# Nanobody designs against a Rhizobiaceae outer membrane protein

A loop proline, with an aspartate beside it, was the most distinctive residue of the site on the target, an outer membrane protein from Rhizobiaceae. The binder was a 115-residue nanobody. All structures and binding changes described here were computational predictions, not observations.

Target sequence (possibly a single domain): MKPSNAIPLALLLGAATMPFLGTTDAQAQNRDINQSVFAFGGTMVDADILQASNPFGVTYEDLPIFGLGYQYFPARMGSFRFGLEAGLAGRYGGHPNAEFWGGVVGRYDGFEIGDTVRISPAFTFGISHVTHTQEGRERKNELEGNGDARTLFYLGPELNLSFNAMPDVDFFWRIHHRSGAWGTLGDMHGGSSANVVGVRFNF

Starting nanobody: QLQLVESGGGLVQAGGSMRLSCAASRNVTFYEVGWHRQAPGKQRELVAKIRAKKTYYADSVKGRFTISRDNTKNTVYLQMNSLKVEDTAVYYCAARDNRVGQEYWGQGTQVTVSS

Modelled complex:
């Protein structure tokens, strides 16, 4: 019988409650945009994170994922913004399960193309916990490592597009990746990835 | 870096009209752009601002001043009608990138309203 290595839910809830400190509505008009909510969908891929960066050449596992998240950016340096992200997702197609993640996020908002488009690369790093590992590559890697991959590192490289007609909205593509980091978490030497697209509302 | 240059100021009689222009060195579509003014011996105050299609006006100028933007010329205008002596001030254009919090200011243009 394999022992449980689950991180206490209280740590995940603590990370998820941090955004509320920055979301007061009493000061909304004419303030800098430093918060967001977002939603996304996609599917898990049979690929490592680098291979998943080519969404047209990667094998998809028919394992859909849908999620919601929140970001708070208290810090700036030029066109860079730094902050915190927390999110939750449902994962489907096999045994349904839930995912929760939290971490730090960095974002660059300085690429303006023509008079119409802003491109904003971003990266999230943190910890991800799932209620059950998903079928396919993730479960295979867990079993081959003889481990418990319910808690892994989270890596979320992301590319955002925003348009002058919708200045508070981003459309994004993210690689939603869980990593064992050479077996340091969950005795998992590989990772699991999903290619997701979504919409972000900034405020 | 974003540069802002104001123009259109000068002397005008009370009841008259004047249009100020703020020419930006690059596209400011994603910026909140506004006009501030500072009368002698007074603190600088916000007059009007525009972001996307939304505008704001100070109560003292509402109904008399209109802010607008021409994205093809990277220029923001302040149309000032029914001018009063108390509108006499140096008018400054400012732009703020609300995503990163950077502000940029112009050099100012003098508006003088004579009675």
């Amino acid at each position: 019988m394999k022992p449980s290595n689950a991180i206490p839910l209280a740590l995940l809830l603590g990370a998820a409650t941090m955004p509320f400190l920055g979301t007061t509505d009493a000061q909304a008009q004419n303030r800098d945009i430093n918060q967001s909510v977002f939603a996304f969908g996609g599917t898990m891929v049979d690929a490592d994170i680098l291979q998943a960066s080519n969404p047209f050449g990667v094998t998809y596992e028919d394992l859909p994922i849908f999620g919601l998240g929140y970001q708070y950016f208290p810090a700036r340096m030029g066109s860079f913004r730094f902050g915190l992200e927390a999110g939750l997702a449902g994962r489907y197609g096999g045994h349904p399960n839930a995912e929760f993640w939290g971490g730090v996020v960095g974002r660059y908002d300085g690429f303006e193309i023509g008079d119409t488009v802003r491109i904003s690369p971003a990266f999230t790093f943190g910890i991800s916990h799932v209620t059950h590992t998903q079928e396919g590559r993730e479960r295979k890697n867990e079993l081959e490592g003889n481990g418990d991959a319910r808690t892994l590192f989270y890596l979320g490289p992301e590319l955002n597009l925003s348009f002058n007609a919708m200045p508070d909205v981003d459309f994004f593509w993210r690689i939603h990746h869980r990593s064992g980091a050479w077996g340091t978490l969950g005795d998992m030497h590989g990772g699991s990835s999903a290619n997701v697209v979504g919409v972000r509302f900034n405020f | 870096q974003l540069q802002l240059v104001e123009s259109g100021g000068g002397l005008v009689q009370a009841g008259g009209s004047m249009r100020l222009s703020c020419a930006a060195s690059r596209n400011v579509t994603f910026y909140e752009v506004g006009w501030h003014r500072q009368a002698p011996g007074k603190q600088r105050e916000l007059v009007a601002k525009i972001r996307a299609k939304k505008t704001y006006y100070a109560d003292s100028v509402k109904g008399r001043f209109t802010i607008s933007r021409d994205n093809t010329k990277n220029t923001v205008y302040l149309q000032m009608n029914s001018l009063k002596v108390e509108d006499t001030a140096v008018y400054y254009c400012a732009a703020r990138d609300n995503r990163v919090g950077q502000e940029y200011w112009g050099q100012g243009t003098q508006v003088t309203v004579s009675s």

Residues were numbered sequentially along each chain, not by an antibody scheme. Every change was made in the binder, starting from the best design so far, called the incumbent.

Design 1. Arg99→Tyr replaced a positive charge in CDR3 with an aromatic ring. The starting nanobody could not be placed reliably on the target, so the arginine's contacts were unknown. Predicted binding came out about equal to the incumbent's. Tyr99 lay against target Ile33, Arg81, Arg118 and Asn202 and hydrogen-bonded to the Pro167 backbone, but these contacts brought no clear advantage, and the change was not kept.

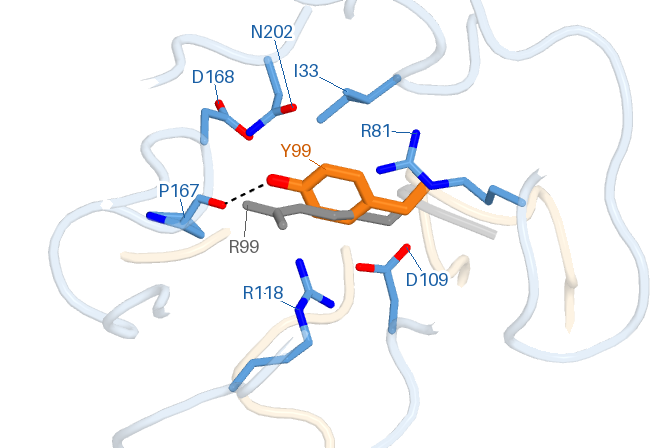
Arg99→Tyr near target Ile33, Arg81, Arg118 and Pro167, with the old side chain gray, the new one orange and target residues blue. Dashes in these pictures mark polar contacts in a single prediction; the text follows the consensus of the predictions, so the two can differ.

Design 2. Asp97→Tyr/Arg99→Ala removed two opposite charges from CDR3, neither with known partners. Predicted affinity went down, and the starting design stayed. The variant also lacked a dependable pose, so no contacts could explain the loss.

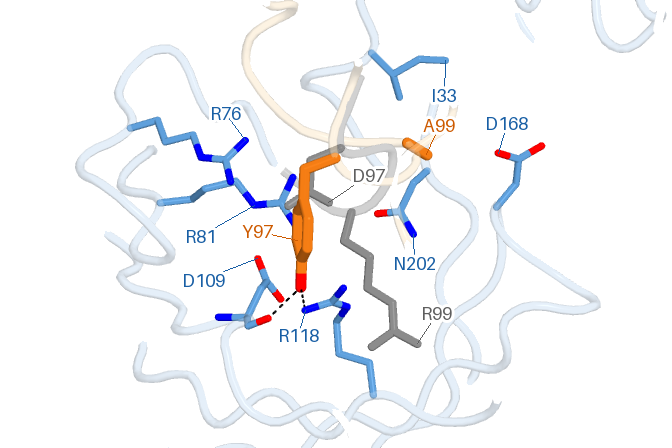
Asp97→Tyr/Arg99→Ala near target Ile33, Arg81 and Arg118, with the old binder laid onto the new pose.

Design 3. Arg26→Lys/Val100→Tyr kept a positive charge in CDR1 and enlarged a CDR3 side chain, again at positions with unknown contacts. The pair weakened modelled binding and was dropped. Placement remained uncertain, and neither change could be singled out.

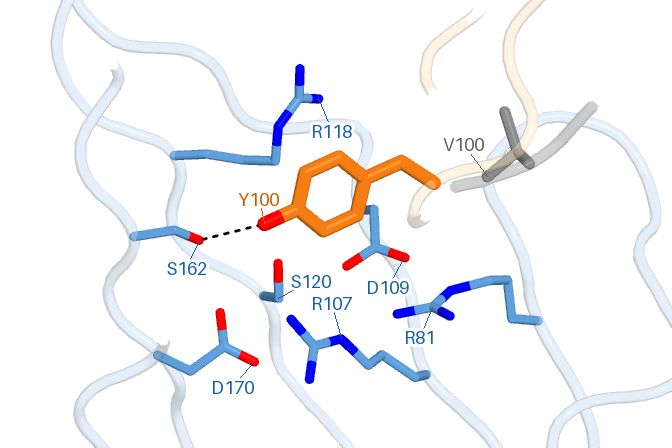
Val100→Tyr near target Arg81, Arg107, Asp109 and Arg118.

Design 4. Thr29→Ser removed a methyl group from a CDR1 residue with no established contacts. The change helped predicted binding, and this design became the incumbent. The nanobody now took a well-defined pose, with Ser29 against target Asn164. The smaller, unbranched side chain may have let CDR1 settle more closely onto the target.

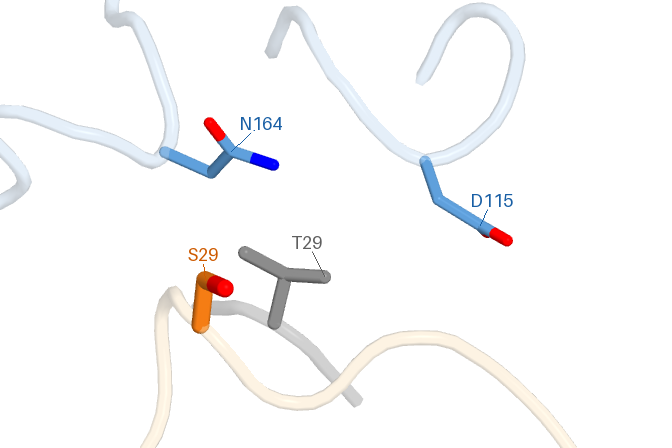
Thr29→Ser beside target Asp115 and Asn164.

Design 5. Tyr31→Asp replaced a CDR1 ring that only grazed target Glu112. The computed effect on binding was negative, and Tyr31 stayed. The pose became uncertain, possibly because the new carboxylate repelled that glutamate or because the ring had supported the binder's loop.

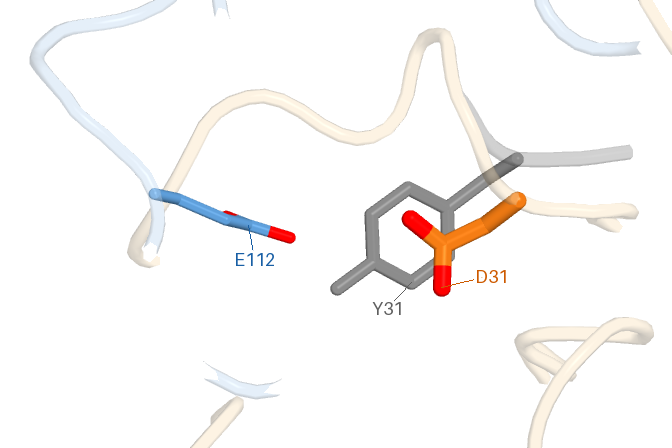
Tyr31→Asp beside target Glu112.

Design 6. Asn98→Arg lengthened a CDR3 residue that hydrogen-bonded to the backbone of target Arg31 and met target Ile33 through packing and a backbone-to-backbone hydrogen bond. Binding was predicted to improve, and the change was carried forward. Arg98 kept both bonds, added one to the backbone of target Ala28 and rested on target Gln29, although binder Phe30 left target Pro167. A long, positive hydrogen-bond donor probably suited the backbone carbonyls of this stretch.

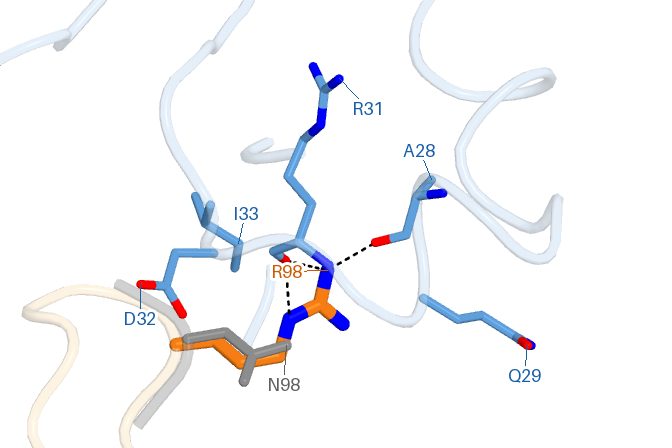
Asn98→Arg alongside target Ala28, Gln29, Arg31 and Ile33.

Design 7. Lys49→Asn shortened a CDR2 residue that lay against target Gln29 and hydrogen-bonded to its backbone and to target Asn30. Modelled binding came out weaker than the incumbent's, so Lys49 stayed. Asn49 made no lasting target contact, probably for lack of reach, and a new contact between binder Arg99 and target Arg118 did not compensate.

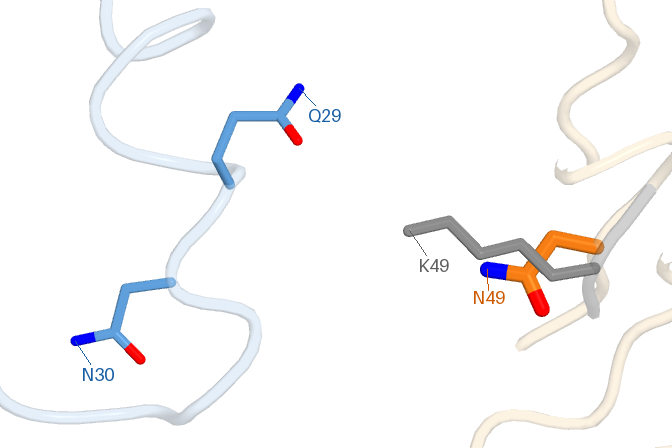
Lys49→Asn near target Gln29 and Asn30.

Design 8. Arg51→Met neutralized a CDR2 residue that rested on target Pro167 and formed a salt bridge with Asp168. Predicted affinity fell, and the change was dropped. Met51 kept only the proline contact, and binder Lys49 lost its packing on target Gln29 and its bond to Asn30. Although binder Arg98 took up a salt bridge to target Asp168, reaching that aspartate from position 51 may have mattered.

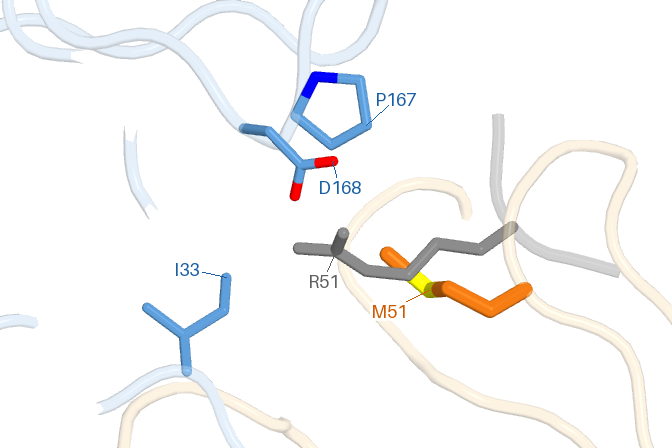
Arg51→Met near target Ile33, Pro167 and Asp168.

Design 9. Phe30→Leu/Tyr56→His altered two aromatic residues. Phe30, in CDR1, sat among target Thr116, Val117, Arg118, Ser162, Phe163 and Asn164, whereas Tyr56, in CDR2, merely brushed target Gln29. The pair greatly weakened predicted binding and was discarded. No reliable pose remained. Leucine's failure to fill the space of the broad, flat Phe30 ring seemed the likelier cause, though neither change was tested alone.

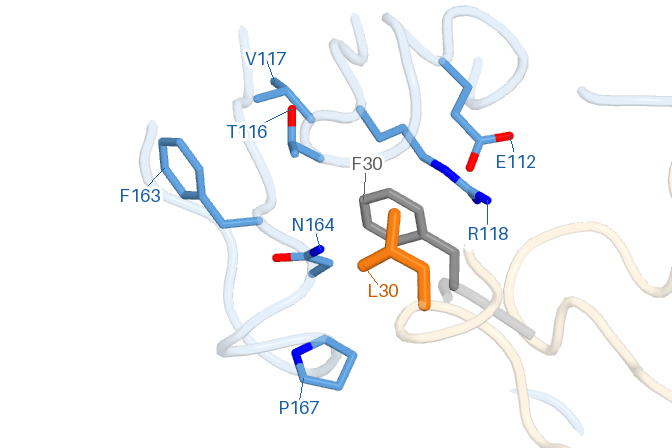
Phe30→Leu among target Thr116, Val117, Arg118, Phe163 and Asn164.

Design 10. Arg51→Tyr/Val100→Leu replaced the arginine at target Pro167 and Asp168, and a CDR3 valine that touched only target Ser79. The pair helped computed binding and gave a new incumbent. Tyr51 lay against both of the arginine's partners and hydrogen-bonded to the aspartate. Leu100 spread across target Ser79, Arg81 and Asp109, its backbone bonding to target Arg76, and binder Phe30 regained target Pro167. Broader packing probably contributed, but the credit could not be divided.

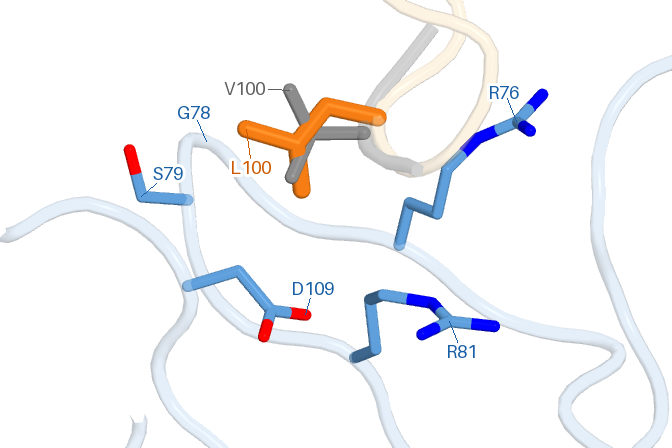
Val100→Leu near target Arg76, Ser79, Arg81 and Asp109.

Design 11. Arg98→His/Leu100→Asp changed the arginine bonded to the backbone of target Arg31 and Ile33, and the leucine covering target Ser79, Arg81 and Asp109. The predicted effect on binding was negative, and the incumbent stood. His98 still touched target Ile33 but lost both of those bonds, while Asp100 contacted only target Ser79. Either loss could have been responsible, as could placing an acid near target Asp109.

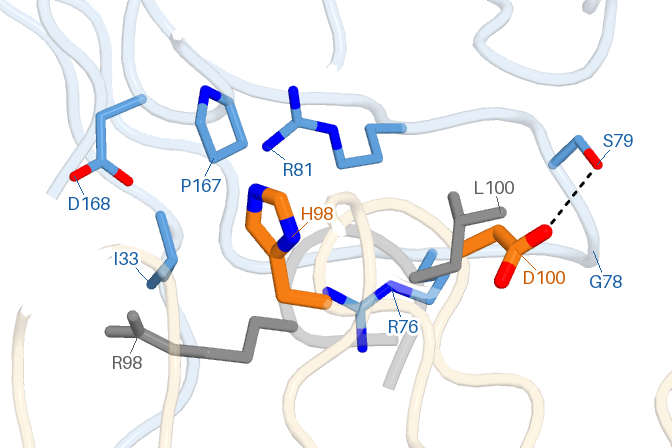
Arg98→His/Leu100→Asp near target Ile33, Arg76, Ser79 and Arg81.

Design 12. Arg99→Lys/Leu100→Gln changed the same leucine and its neighbor. Arg99 had touched target Ile33, bonded to the Pro167 backbone and formed salt bridges with Asp109 and Asp170, close to the like charges of target Arg81, Arg107 and Arg118. Binding was predicted to weaken, and neither change was kept. Lys99 retained the bridge to target Asp170 but lost the other bridge and the proline bond. Gln100 gained hydrogen bonds to target Ser79 and the Asp109 backbone but left Arg81. The added polar contacts apparently did not repay these losses.

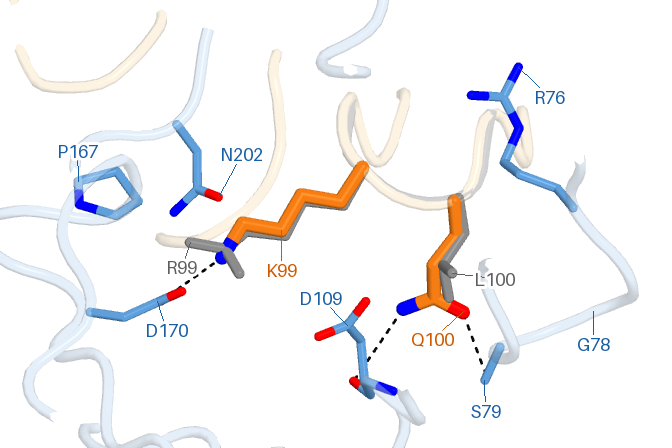
Arg99→Lys/Leu100→Gln near target Ser79, Asp109, Pro167 and Asp170.

Design 13. Tyr51→Phe/Tyr56→Asn removed the hydroxyl from the ring bonded to target Asp168 and replaced a tyrosine with no steady partner. Predicted binding came out about level with the incumbent, which stayed. Phe51 lay against target Ile33, Pro167 and Asp168, and Asn56 made no lasting contact. Binder Lys49 lost its bond to target Asn30, and binder Leu100 left target Arg81. Ring packing at position 51 therefore seemed more important than the hydrogen bond.

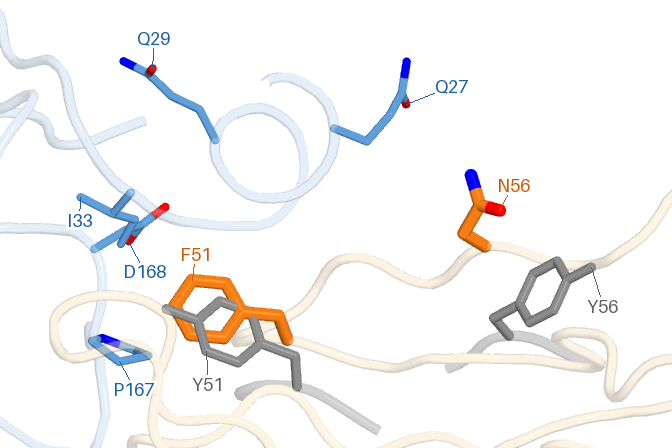
Tyr51→Phe/Tyr56→Asn near target Gln29, Ile33, Pro167 and Asp168.

Design 14. Tyr51→Ile/Arg98→Glu removed the ring on target Pro167 and Asp168 and reversed the charge beside target Arg31 and Ile33. Computed affinity dropped, and the pair was set aside. Ile51 had no stable contact, and binder Phe30 lost target Pro167. Glu98 formed a salt bridge with target Arg31 but sat near target Asp168. Lost packing and repulsion between the acids were both plausible causes.

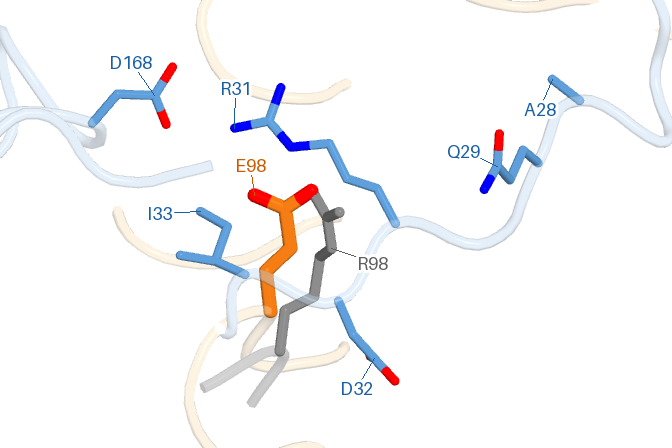
Arg98→Glu near target Arg31, Asp32, Ile33 and Asp168.

Design 15. Asp97→Asn/Arg99→Tyr neutralized two residues that formed salt bridges, the first with target Arg118 and the second with target Asp109 and Asp170. The pair strengthened predicted binding and entered the incumbent. Asn97 had no steady partner. Tyr99 nestled against target Ile33, Arg81, Arg118 and Asn202, with hydrogen bonds to Arg76, Asp168 and the Pro167 backbone. In CDR1, Ser29 gained a bond to the backbone of target Asp115, and Phe30 reached target Glu112, which lost its salt bridge to binder Arg26. Relief of repulsion among arginines was conceivable, but the tyrosine alone had made little difference in design 1.

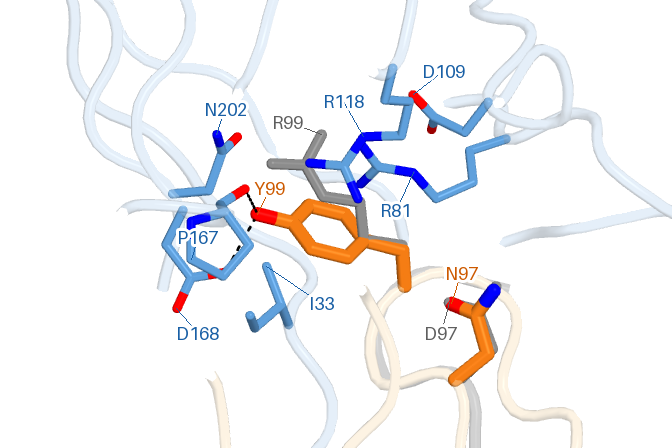
Asp97→Asn/Arg99→Tyr near target Ile33, Arg81, Arg118 and Asp168.

Design 16. Phe30→Gly/Arg98→Ser removed the ring lodged against target Thr116 to Arg118 and Ser162 to Asn164, and shortened the arginine alongside target Arg31 and Ile33. The modelled effect on binding was strongly negative, and the incumbent remained. The nanobody could no longer be placed with confidence. As in design 9, loss of the ring was a likely cause, though Ser98 may have contributed.

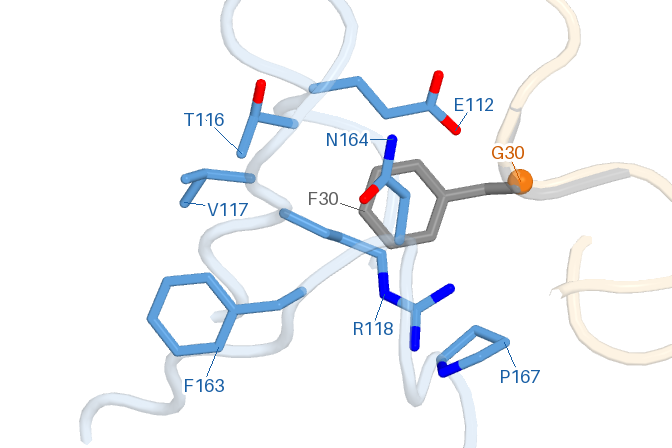
Phe30→Gly near target Val117, Arg118 and Phe163, with the variant laid onto the earlier design's pose.

Design 17. Ala52→Met/Tyr56→Gln changed a CDR2 alanine resting on target Pro167 and the tyrosine that skimmed target Gln29. Binding was predicted to weaken, so both changes were dropped. Met52 reached target Pro167 and Asp168, while Gln56 made only marginal contact. Binder Tyr51 shifted from the proline to target Ile33, and the CDR1 contacts gained in design 15 disappeared. The bulkier methionine may have displaced its neighbors.

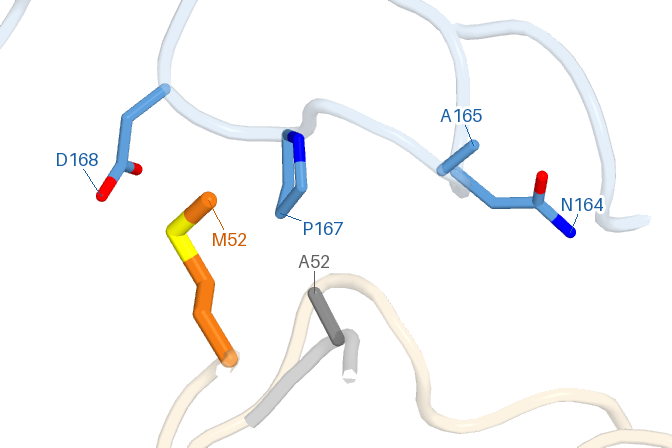
Ala52→Met near target Asn164, Ala165, Pro167 and Asp168.

Design 18. Tyr99→Arg restored the original residue where the ring had lain against target Ile33, Arg81, Arg118 and Asn202. Predicted binding was essentially unchanged, and Tyr99 stayed. Arg99 recovered its salt bridges to target Asp109 and Asp170, perhaps offsetting repulsion from the nearby target arginines. Because this variant differed from design 10 only by Asp97→Asn, that change probably supplied much of the gain in design 15, for reasons the contacts did not reveal.

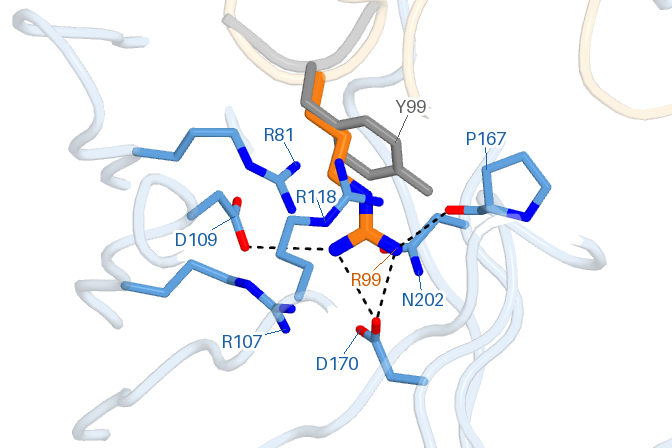
Tyr99→Arg near target Arg81, Arg107, Asp109, Arg118 and Asp170.

Design 15 was the best overall, with a confidently modelled interface and far better predicted binding than the start. It carried Thr29→Ser/Arg51→Tyr/Asp97→Asn/Asn98→Arg/Arg99→Tyr/Val100→Leu.

Final nanobody: QLQLVESGGGLVQAGGSMRLSCAASRNVSFYEVGWHRQAPGKQRELVAKIYAKKTYYADSVKGRFTISRDNTKNTVYLQMNSLKVEDTAVYYCAARNRYLGQEYWGQGTQVTVSS

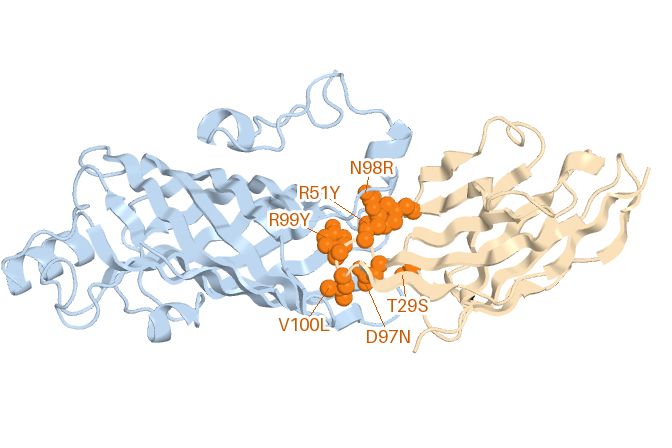
The whole final complex, with the target pale blue, the binder pale orange and side chains that differ from the start as orange spheres.

In CDR1, the predictions favored a small serine at 29 and phenylalanine at 30, its ring set against the target strands around Val117 and Phe163. Both designs that replaced this ring, each with a second change, suffered large predicted losses. Aspartate at binder position 31 was also disfavored.

In CDR2, they favored a long lysine at 49 to reach target Gln29 and Asn30, and an aromatic ring at 51 over target Pro167 and Asp168, with the hydroxyl apparently optional. Designs with methionine or isoleucine there fared worse, and binder position 52 seemed best left small.

In CDR3, they favored neutral asparagine at 97, arginine at 98 along the backbone of target Arg31 and Ile33, and leucine at 100 against target Ser79 and Arg81. Binder position 99 accepted either tyrosine or arginine in its mixed-charge surroundings, and the unchanged Arg96 formed a salt bridge with target Asp32. Judging from paired changes only, the predictions argued against shorter or acidic replacements at 98 and polar ones at 100.